# A minibinder sheet on the helical face of a GNAT acetyltransferase

The surface covered by the binder was a largely helical patch on an acetyltransferase (GNAT) family protein from Umboniibacter. It combined exposed nonpolar side chains with hydroxyl groups and an acidic residue. A 94-residue minibinder lay against it, making contact mainly through its β-strands.

Target sequence: MRIYAAGLGDVPLIAPLFDSYRQFYQCQSDIAAATSYLYERLAADECHVFAAEHEGRIVGFTLLYASYCSLALMPIYILYDLYVDASARRLSVASKLMTAAEEFAKERGACRIQLETNHSNTTAIKLYETRGYELDTVYRAYIREFA

Starting binder sequence: MKVRKYFFDYDEDEKIFREFLKVAKEAKKTGKDSTYSFTLELFGGEKAKVTIIIKKNYVLIALESDDFLGFLILDKKGVELWIKDKNRRLRRRR

Backbone model:
């Protein structure tokens, strides 16, 4: 199995899996829109994607957005998407993708990598805590929808 | 904008995308972001969903059916065409 940083040329290979990820979260399938989104973000250097290839097929990906911590005056990364195809679960794909993302963030001088997950996603929570991620008990997150 | 031409091994798939690219280039002259979606019946009765996304800096054409998924992306660097048949991974066409 190979983990690699995806470029613009990899967008068509990753887009079907990104569409599956969105469907897992109850979005309607739209591979063309998913492709356009990934293309635009990668073309503008607005995200960073790592892909997992196993037996000639993309079986997982993670997507990071760069951000900043104004208090530390340093970059941070948000691990926004992490998805592994059902056929490749139990191959430690998620952990390997997270390692690549963490190493990338460190190389870029980030002071931390952070993520959000559903309260009920106990499998993901266990993975993150095992990897040393700590729950934020200091700050609340508030959301105001504009749609 | 520079258009780069890529060599294609699958003549019928390439012809379909090239026809849609002609239409997309004409629509792009309006300068307006656009999305078009419609269904085609292919040879043998297979139905395919076509989506054409026109943006300032690129055009994307997706063709989806039960048997394959194809993409054409046109930007300032040229044209890339990708086709996946039903039992094979997507292959980059240059």
């Amino acid at each position: 199995m190979r983990i690699y940083a995806a470029g613009l040329g990899d967008v068509p290979l990753i887009a079907p899996l990104f569409d599956s990820y969105r469907q897992f979260y109850q979005c309607q399938s739209d591979i063309a829109a998913a492709t356009s989104y990934l293309y635009e973000r990668l073309a503008a250097d607005e995200c960073h994607v790592f892909a997992a290839e196993h037996e000639g097929r993309i079986v997982g990906f993670t997507l990071l957005y760069a951000s900043y911590c104004s208090l530390a005056l340093m970059p941070i990364y948000i691990l926004y998407d992490l998805y592994v195809d059902a056929s490749a679960r139990r191959l430690s794909v998620a952990s390997k993708l997270m390692t690549a993302a963490e190493e990338f963030a460190k190389e870029r001088g980030a002071c931390r990598i952070q993520l959000e997950t559903n309260h009920s996603n106990t499998t993901a929570i266990k993975l993150y805590e095992t990897r040393g991620y700590e729950l934020d008990t200091v700050y609340r997150a508030y959301i105001r929808e504009f749609a | 904008m520079k258009v780069r031409k890529y060599f294609f091994d699958y003549d019928e798939d390439e012809k379909i995308f090239r026809e849609f690219l002609k239409v997309a280039k004409e629509a792009k002259k309006t300068g307006k972001d656009s999305t078009y979606s419609f269904t085609l019946e292919l040879f043998g009765g297979e139905k395919a969903k076509v989506t054409i996304i026109i943006k300032k800096n690129y055009v994307l054409i997706a063709l989806e059916s039960d048997d394959f998924l194809g993409f054409l992306i046109l930007d300032k660097k040229g044209v890339e065409l990708w086709i996946k048949d039903k039992n094979r991974r997507l292959r980059r066409r240059r």

One helical stretch of the target presented Gly9, Pro12, Leu13 and Pro16, which met binder Leu69, Phe71, Trp82 and Leu90. Another ran from the nonpolar Ile31 and Ala32, through Thr35 and Ser36, to Tyr39 and Glu40. Binder strands 2 to 4 covered this second helix, with Lys55, Tyr58 and the loop residue Asp75 engaging its polar end.

Each mutant was made from the best design so far, called the reference, and compared with it. All structures and binding effects were computed, so experiments might show something different.

## The sheet face and its surroundings

The A62E mutant came out behind in the prediction. In the reference, Ala62 on binder strand 3 rested against target Ala32, whereas with glutamate the binder could not be placed with confidence. A carboxylate was probably ill suited to this nonpolar spot, where it would shed water without gaining a polar partner. Alanine was retained.

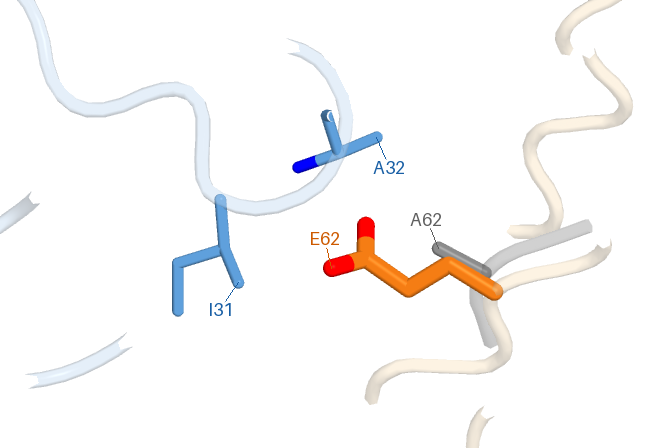
The A62E site beside target Ile31 and Ala32, with the old side chain in gray, the new one in orange and target residues in blue. Dashes in these pictures mark polar contacts in a single prediction; the text goes by what most predictions agree on, which may be fewer bonds.

Y6R, in a binder loop, left predicted affinity about the same. Neither tyrosine nor arginine held a steady contact with the target, which fitted the indifference to an added charge. The starting design remained the reference.

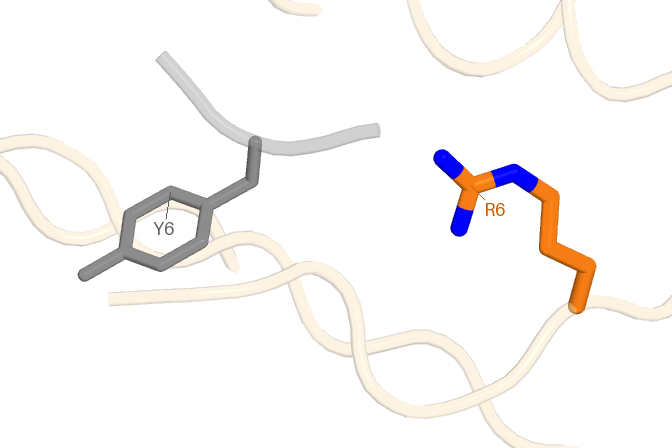
Y6R, with the old binder laid onto the new pose and no target residue near enough to draw.

Y58F and N87E together increased predicted affinity greatly. Tyr58 on binder strand 3 had hydrogen-bonded to target Ser36 and Glu40. Phenylalanine, lacking the hydroxyl, gave up those bonds but lay against Ser36, Tyr39 and Glu40. Binder loop position 87 had no lasting contact before or after.

The binder also shifted, bringing its Val3 onto target Pro12. Binder Asp75 lost its hydrogen bond to target Tyr39, and binder Trp82 left target Gly9 and Pro12. These contacts did not readily explain so large a gain, and neither replacement could be credited alone. Both entered the new reference.

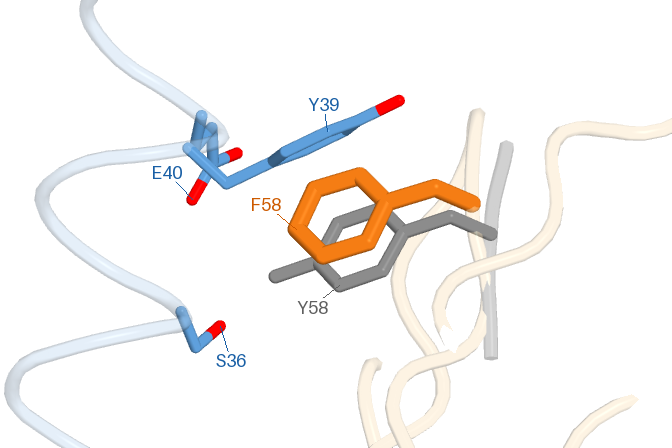
Y58F beside target Ser36, Tyr39 and Glu40.

D75N gave a poorer predicted binder and was set aside. The binder's aspartate no longer had a steady partner, and the neutral amide restored a hydrogen bond to target Tyr39. Meanwhile, binder Trp82 regained target Pro12 as binder Val3 lost it. The cause of the decline was unclear, but an added hydrogen bond was evidently no guarantee of improvement.

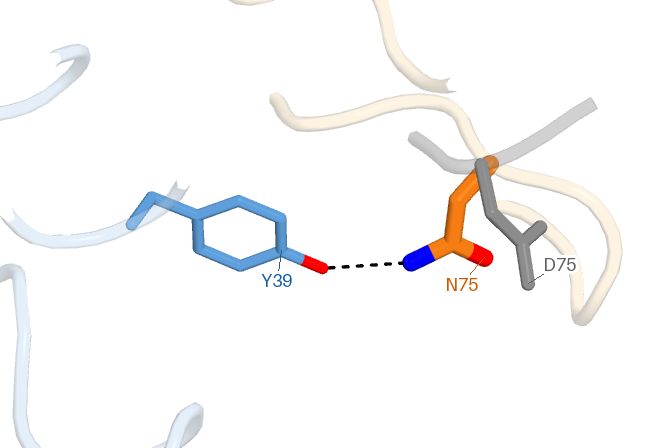
D75N beside target Tyr39.

With V3I, the prediction was essentially unchanged. Valine in this binder loop touched target Pro12, and the larger isoleucine also reached Leu13 and Pro16. The wider nonpolar contact brought no evident benefit, so valine stayed.

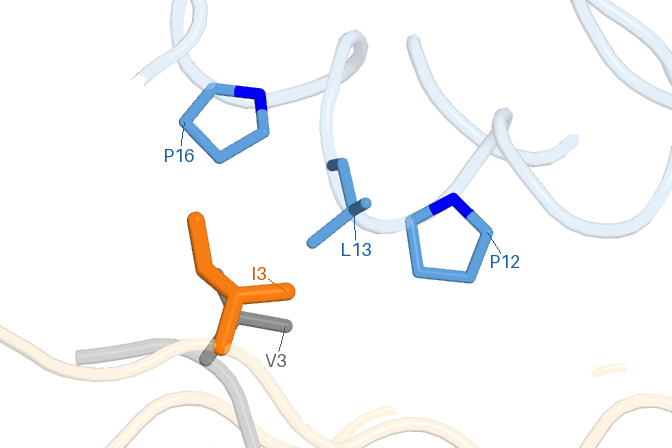
V3I beside target Pro12, Leu13 and Pro16.

The charge reversal K29E came out level with the reference in the prediction and was not kept. The position lay on binder helix 1, where neither lysine nor glutamate engaged the target steadily.

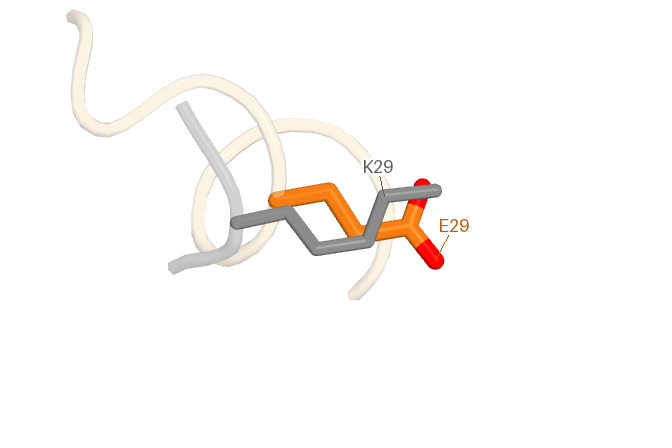
K29E, with no target residue close enough to be shown.

The modelled interface improved with A62V, which joined the reference. Valine sat on target Ala32 as alanine had, and binder Ile73 gained contact with target Pro12. Taken with the glutamate result, this suggested that the site had room for a somewhat larger side chain, provided it was nonpolar.

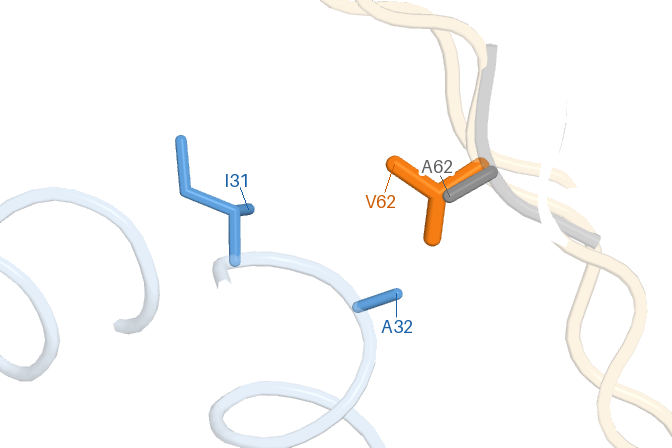
A62V beside target Ile31 and Ala32.

Predicted affinity decreased sharply with K55L. Lys55 on binder strand 2 had lain against target Glu40 and formed a salt bridge with it, and the mutant yielded no reliable binding arrangement. Leucine offered hydrocarbon surface but no positive charge, making loss of the ion pair a likely cause. Lysine was kept.

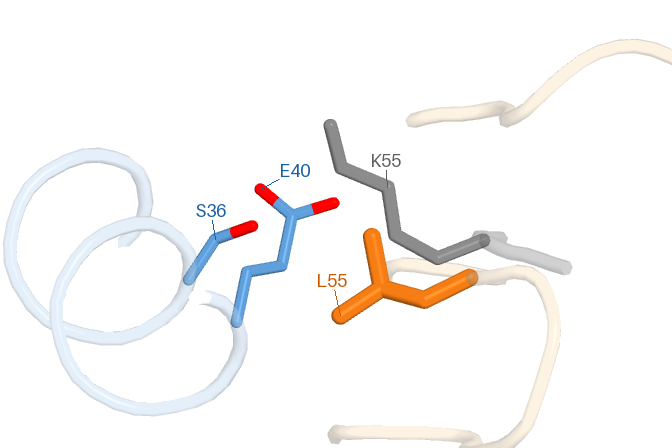
K55L beside target Ser36 and Glu40.

## Strand 5 and the patch around target Leu13

The triple mutant Y6R, D75N and K84L came out ahead in the prediction and became the reference. On binder strand 5, Lys84 had lacked a steady contact, whereas leucine settled against target Leu13. Binder Asn75 hydrogen-bonded to target Tyr39, and Arg6 found no lasting partner. The pose shifted, returning binder Trp82 to target Gly9 and Pro12 and taking binder Ile73 off Pro12.

Since Y6R alone had been neutral and D75N alone unfavorable, the new hydrophobic pairing of leucines was a plausible source of the gain. K84L was never tested alone, however, and the replacements may have depended on one another.

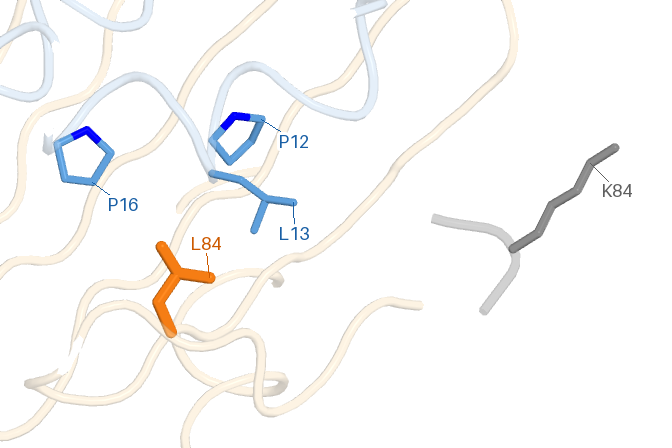
K84L beside target Pro12, Leu13 and Pro16, with the old binder laid onto the new pose.

When L84E was combined with R93F, the modelled interface deteriorated. Glutamate lost the contact that binder Leu84 had made with target Leu13, while position 93 on binder strand 6 had no steady contact in either form. Binder Ile73 regained target Pro12, but binder Leu69 left target Pro16, and binder Arg89 approached the like-charged target Arg57. Placing a charge beside the nonpolar patch may have been costly, although its effect was not separated from that of R93F. Neither was carried forward.

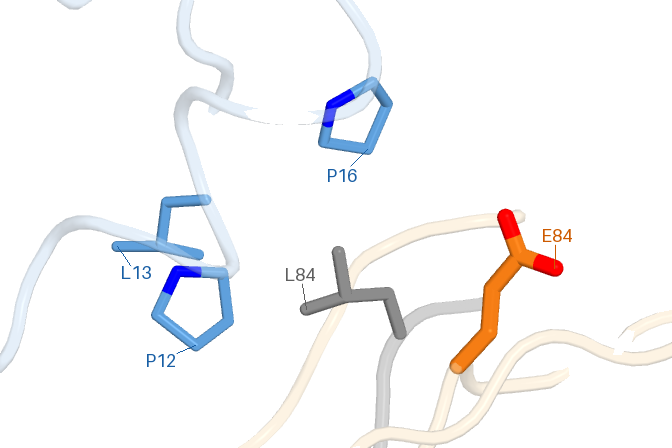
L84E beside target Pro12, Leu13 and Pro16.

W82V made little difference to predicted affinity. The binder's tryptophan had covered target Gly9 and Pro12 and hydrogen-bonded to the Gly9 backbone, whereas valine touched only Pro12. Binder Arg93 formed its own hydrogen bond to that backbone, perhaps compensating for the missing indole. The reference kept tryptophan.

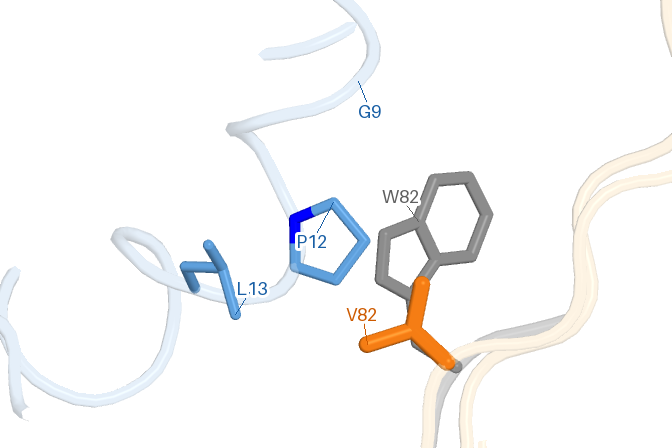
W82V beside target Gly9, Pro12 and Leu13.

## The central strands over target Ile31 to Glu40

The mutant carrying K55F, E64D and L69A was a far poorer predicted binder and was discarded. In the reference, binder Lys55 paired with target Glu40, Glu64 leaned on target Ile31, and Leu69 spanned target Pro16 and Ile31. No dependable pose emerged once the positive charge was removed and the other side chains shortened. The result echoed K55L, though lost packing could also have contributed.

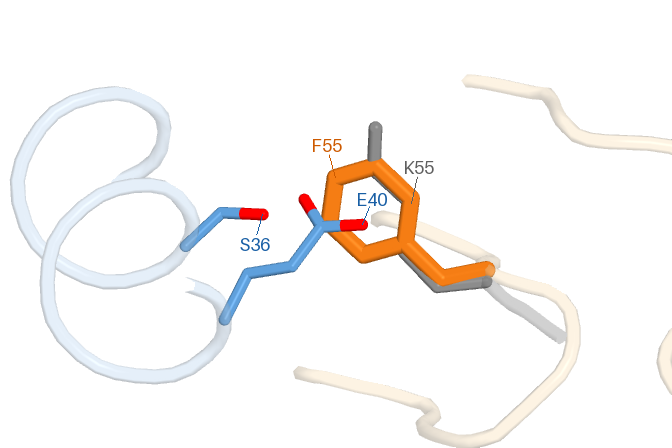
K55F beside target Ser36 and Glu40, with the mutant laid onto the earlier design's pose.

F71D fell far behind in the prediction. From binder strand 4, Phe71 had bridged the target's helices, touching Pro12, Ile31 and Thr35. Aspartate reached only Pro12. The replacement probably both removed hydrophobic packing and put a charge where water could not easily reach it. Phenylalanine stayed.

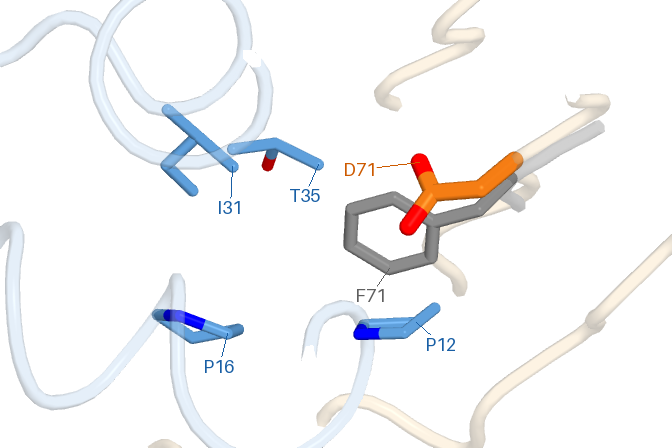
F71D among target Pro12, Pro16, Ile31 and Thr35.

The reversion F58Y increased predicted affinity and was adopted. The ring still lay against target Tyr39 and Glu40, and its restored hydroxyl hydrogen-bonded to Ser36 and Glu40. Elsewhere, binder Arg93 met target Gly9, binder Ile53 left target Ser36, and binder Arg89 drew near the similarly charged target Arg57.

The hydroxyl appeared to suit this polar end of the helix. The earlier gain from Y58F with N87E might therefore have come from Glu87, or the preference at position 58 might have changed as the binder's sequence and pose did.

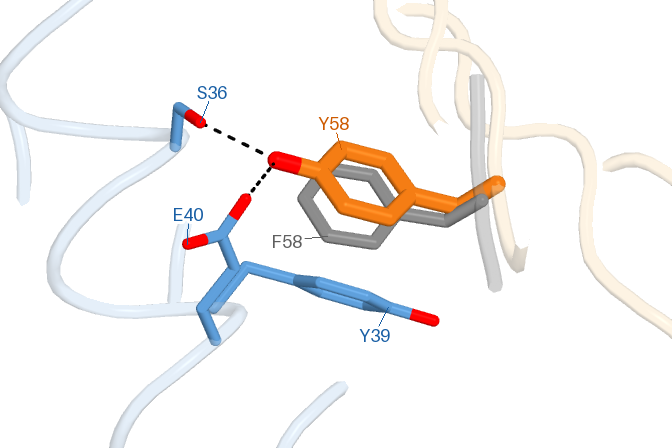
F58Y beside target Ser36, Tyr39 and Glu40.

## The binder's C-terminal strands and their connecting loop

L84I with R93Y caused a large decrease in predicted affinity, and the pair was dropped. Isoleucine still touched target Leu13, but tyrosine lost the contact of binder Arg93 with target Gly9, and binder Trp82 lost its hydrogen bond to the Gly9 backbone. A looser fit around Gly9 or the β-branched shape of isoleucine could have mattered, though these modest contact changes did not fully explain the size of the drop.

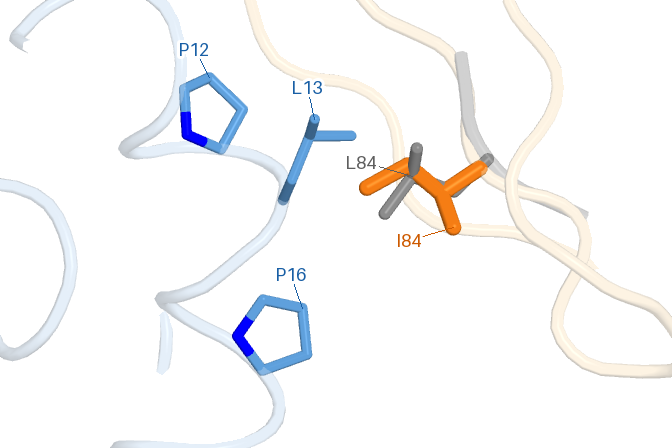
L84I beside target Pro12, Leu13 and Pro16.

The loop replacements R88P and L90G produced a poorer predicted binder. Binder Arg88 had rested on target Pro16 and Arg57, and binder Leu90 on target Leu13, but neither new residue kept a steady contact. Hydrogen bonds from binder Trp82 and Arg89 to the target backbone, at Gly9 and Glu55 respectively, also disappeared. Binder Arg89 no longer sat near target Arg57, yet any relief of repulsion was apparently outweighed. Proline restricts a backbone and glycine loosens it, so the loop's shape may have suffered too. The reference stood.

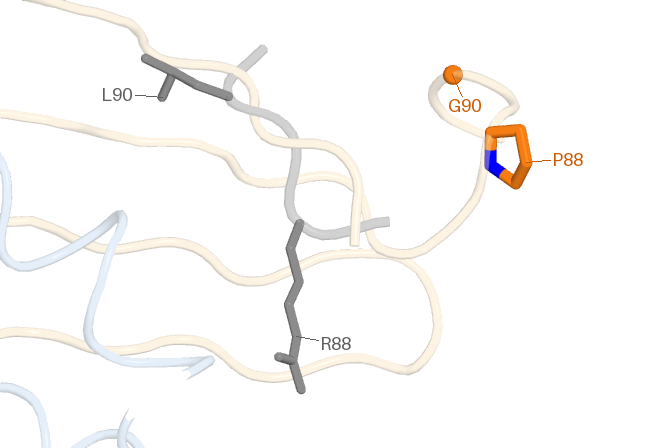
R88P and L90G, with the old binder laid onto the new pose and no target residue within drawing distance.

With F17L and R88W, the modelled interface improved, and both were kept. Position 17 on binder helix 1 made no steady target contact with either side chain. At binder position 88, tryptophan preserved the contact with target Pro16 and lay on target Leu17 in place of Arg57. Binder Arg89 now packed against that arginine, while binder Phe71 and Arg93 lost contacts with target Pro16 and Gly9, respectively. A broad indole plausibly suited this nonpolar surface better than arginine did, but an indirect contribution from F17L could not be excluded.

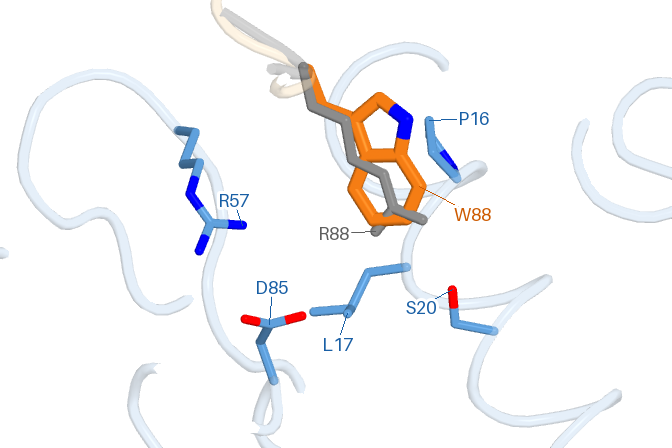
R88W among target Pro16, Leu17, Ser20, Arg57 and Asp85.

## The interface as a whole

This last mutant was the best design overall, far ahead of the start in the prediction and with a confidently modelled interface. It carried Y6R, F17L, A62V, D75N, K84L, N87E and R88W.

Final binder sequence: MKVRKRFFDYDEDEKILREFLKVAKEAKKTGKDSTYSFTLELFGGEKAKVTIIIKKNYVLIVLESDDFLGFLILNKKGVELWILDKEWRLRRRR

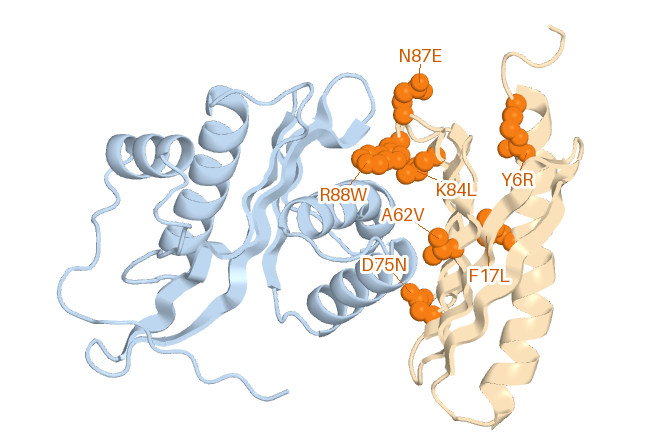
The final complex, with the target in pale blue, the binder in pale orange and side chains that differ from the start as orange spheres.

The predictions favored a nonpolar sheet face, with binder Phe71 spanning the target's helices and a compact valine at position 62 over target Ala32. At the polar end, they favored a positive binder Lys55 opposite target Glu40 and, in the later setting, a tyrosine at position 58 bonded to target Ser36 and Glu40. Binder Asn75 bonded to target Tyr39 but came out ahead only in combination. Binder Thr51, Ile53, Leu60 and Ile73 completed this face and were never varied.

Over target Leu13, Pro16 and Leu17, the preferred designs placed hydrophobic binder residues: Leu69, Leu84, Trp88 and Leu90. The evidence for each came from combined replacements. Size mattered less at binder positions 3 and 82, where a change in nonpolar coverage left predicted affinity about the same.

The predictions disfavored acidic side chains at binder positions 62 and 71, and probably 84, as well as loss of the positive charge at 55 and the pairing of proline and glycine at 88 and 90. They also weighed heavily against L84I with R93Y, so keeping position 84 hydrophobic was not enough by itself.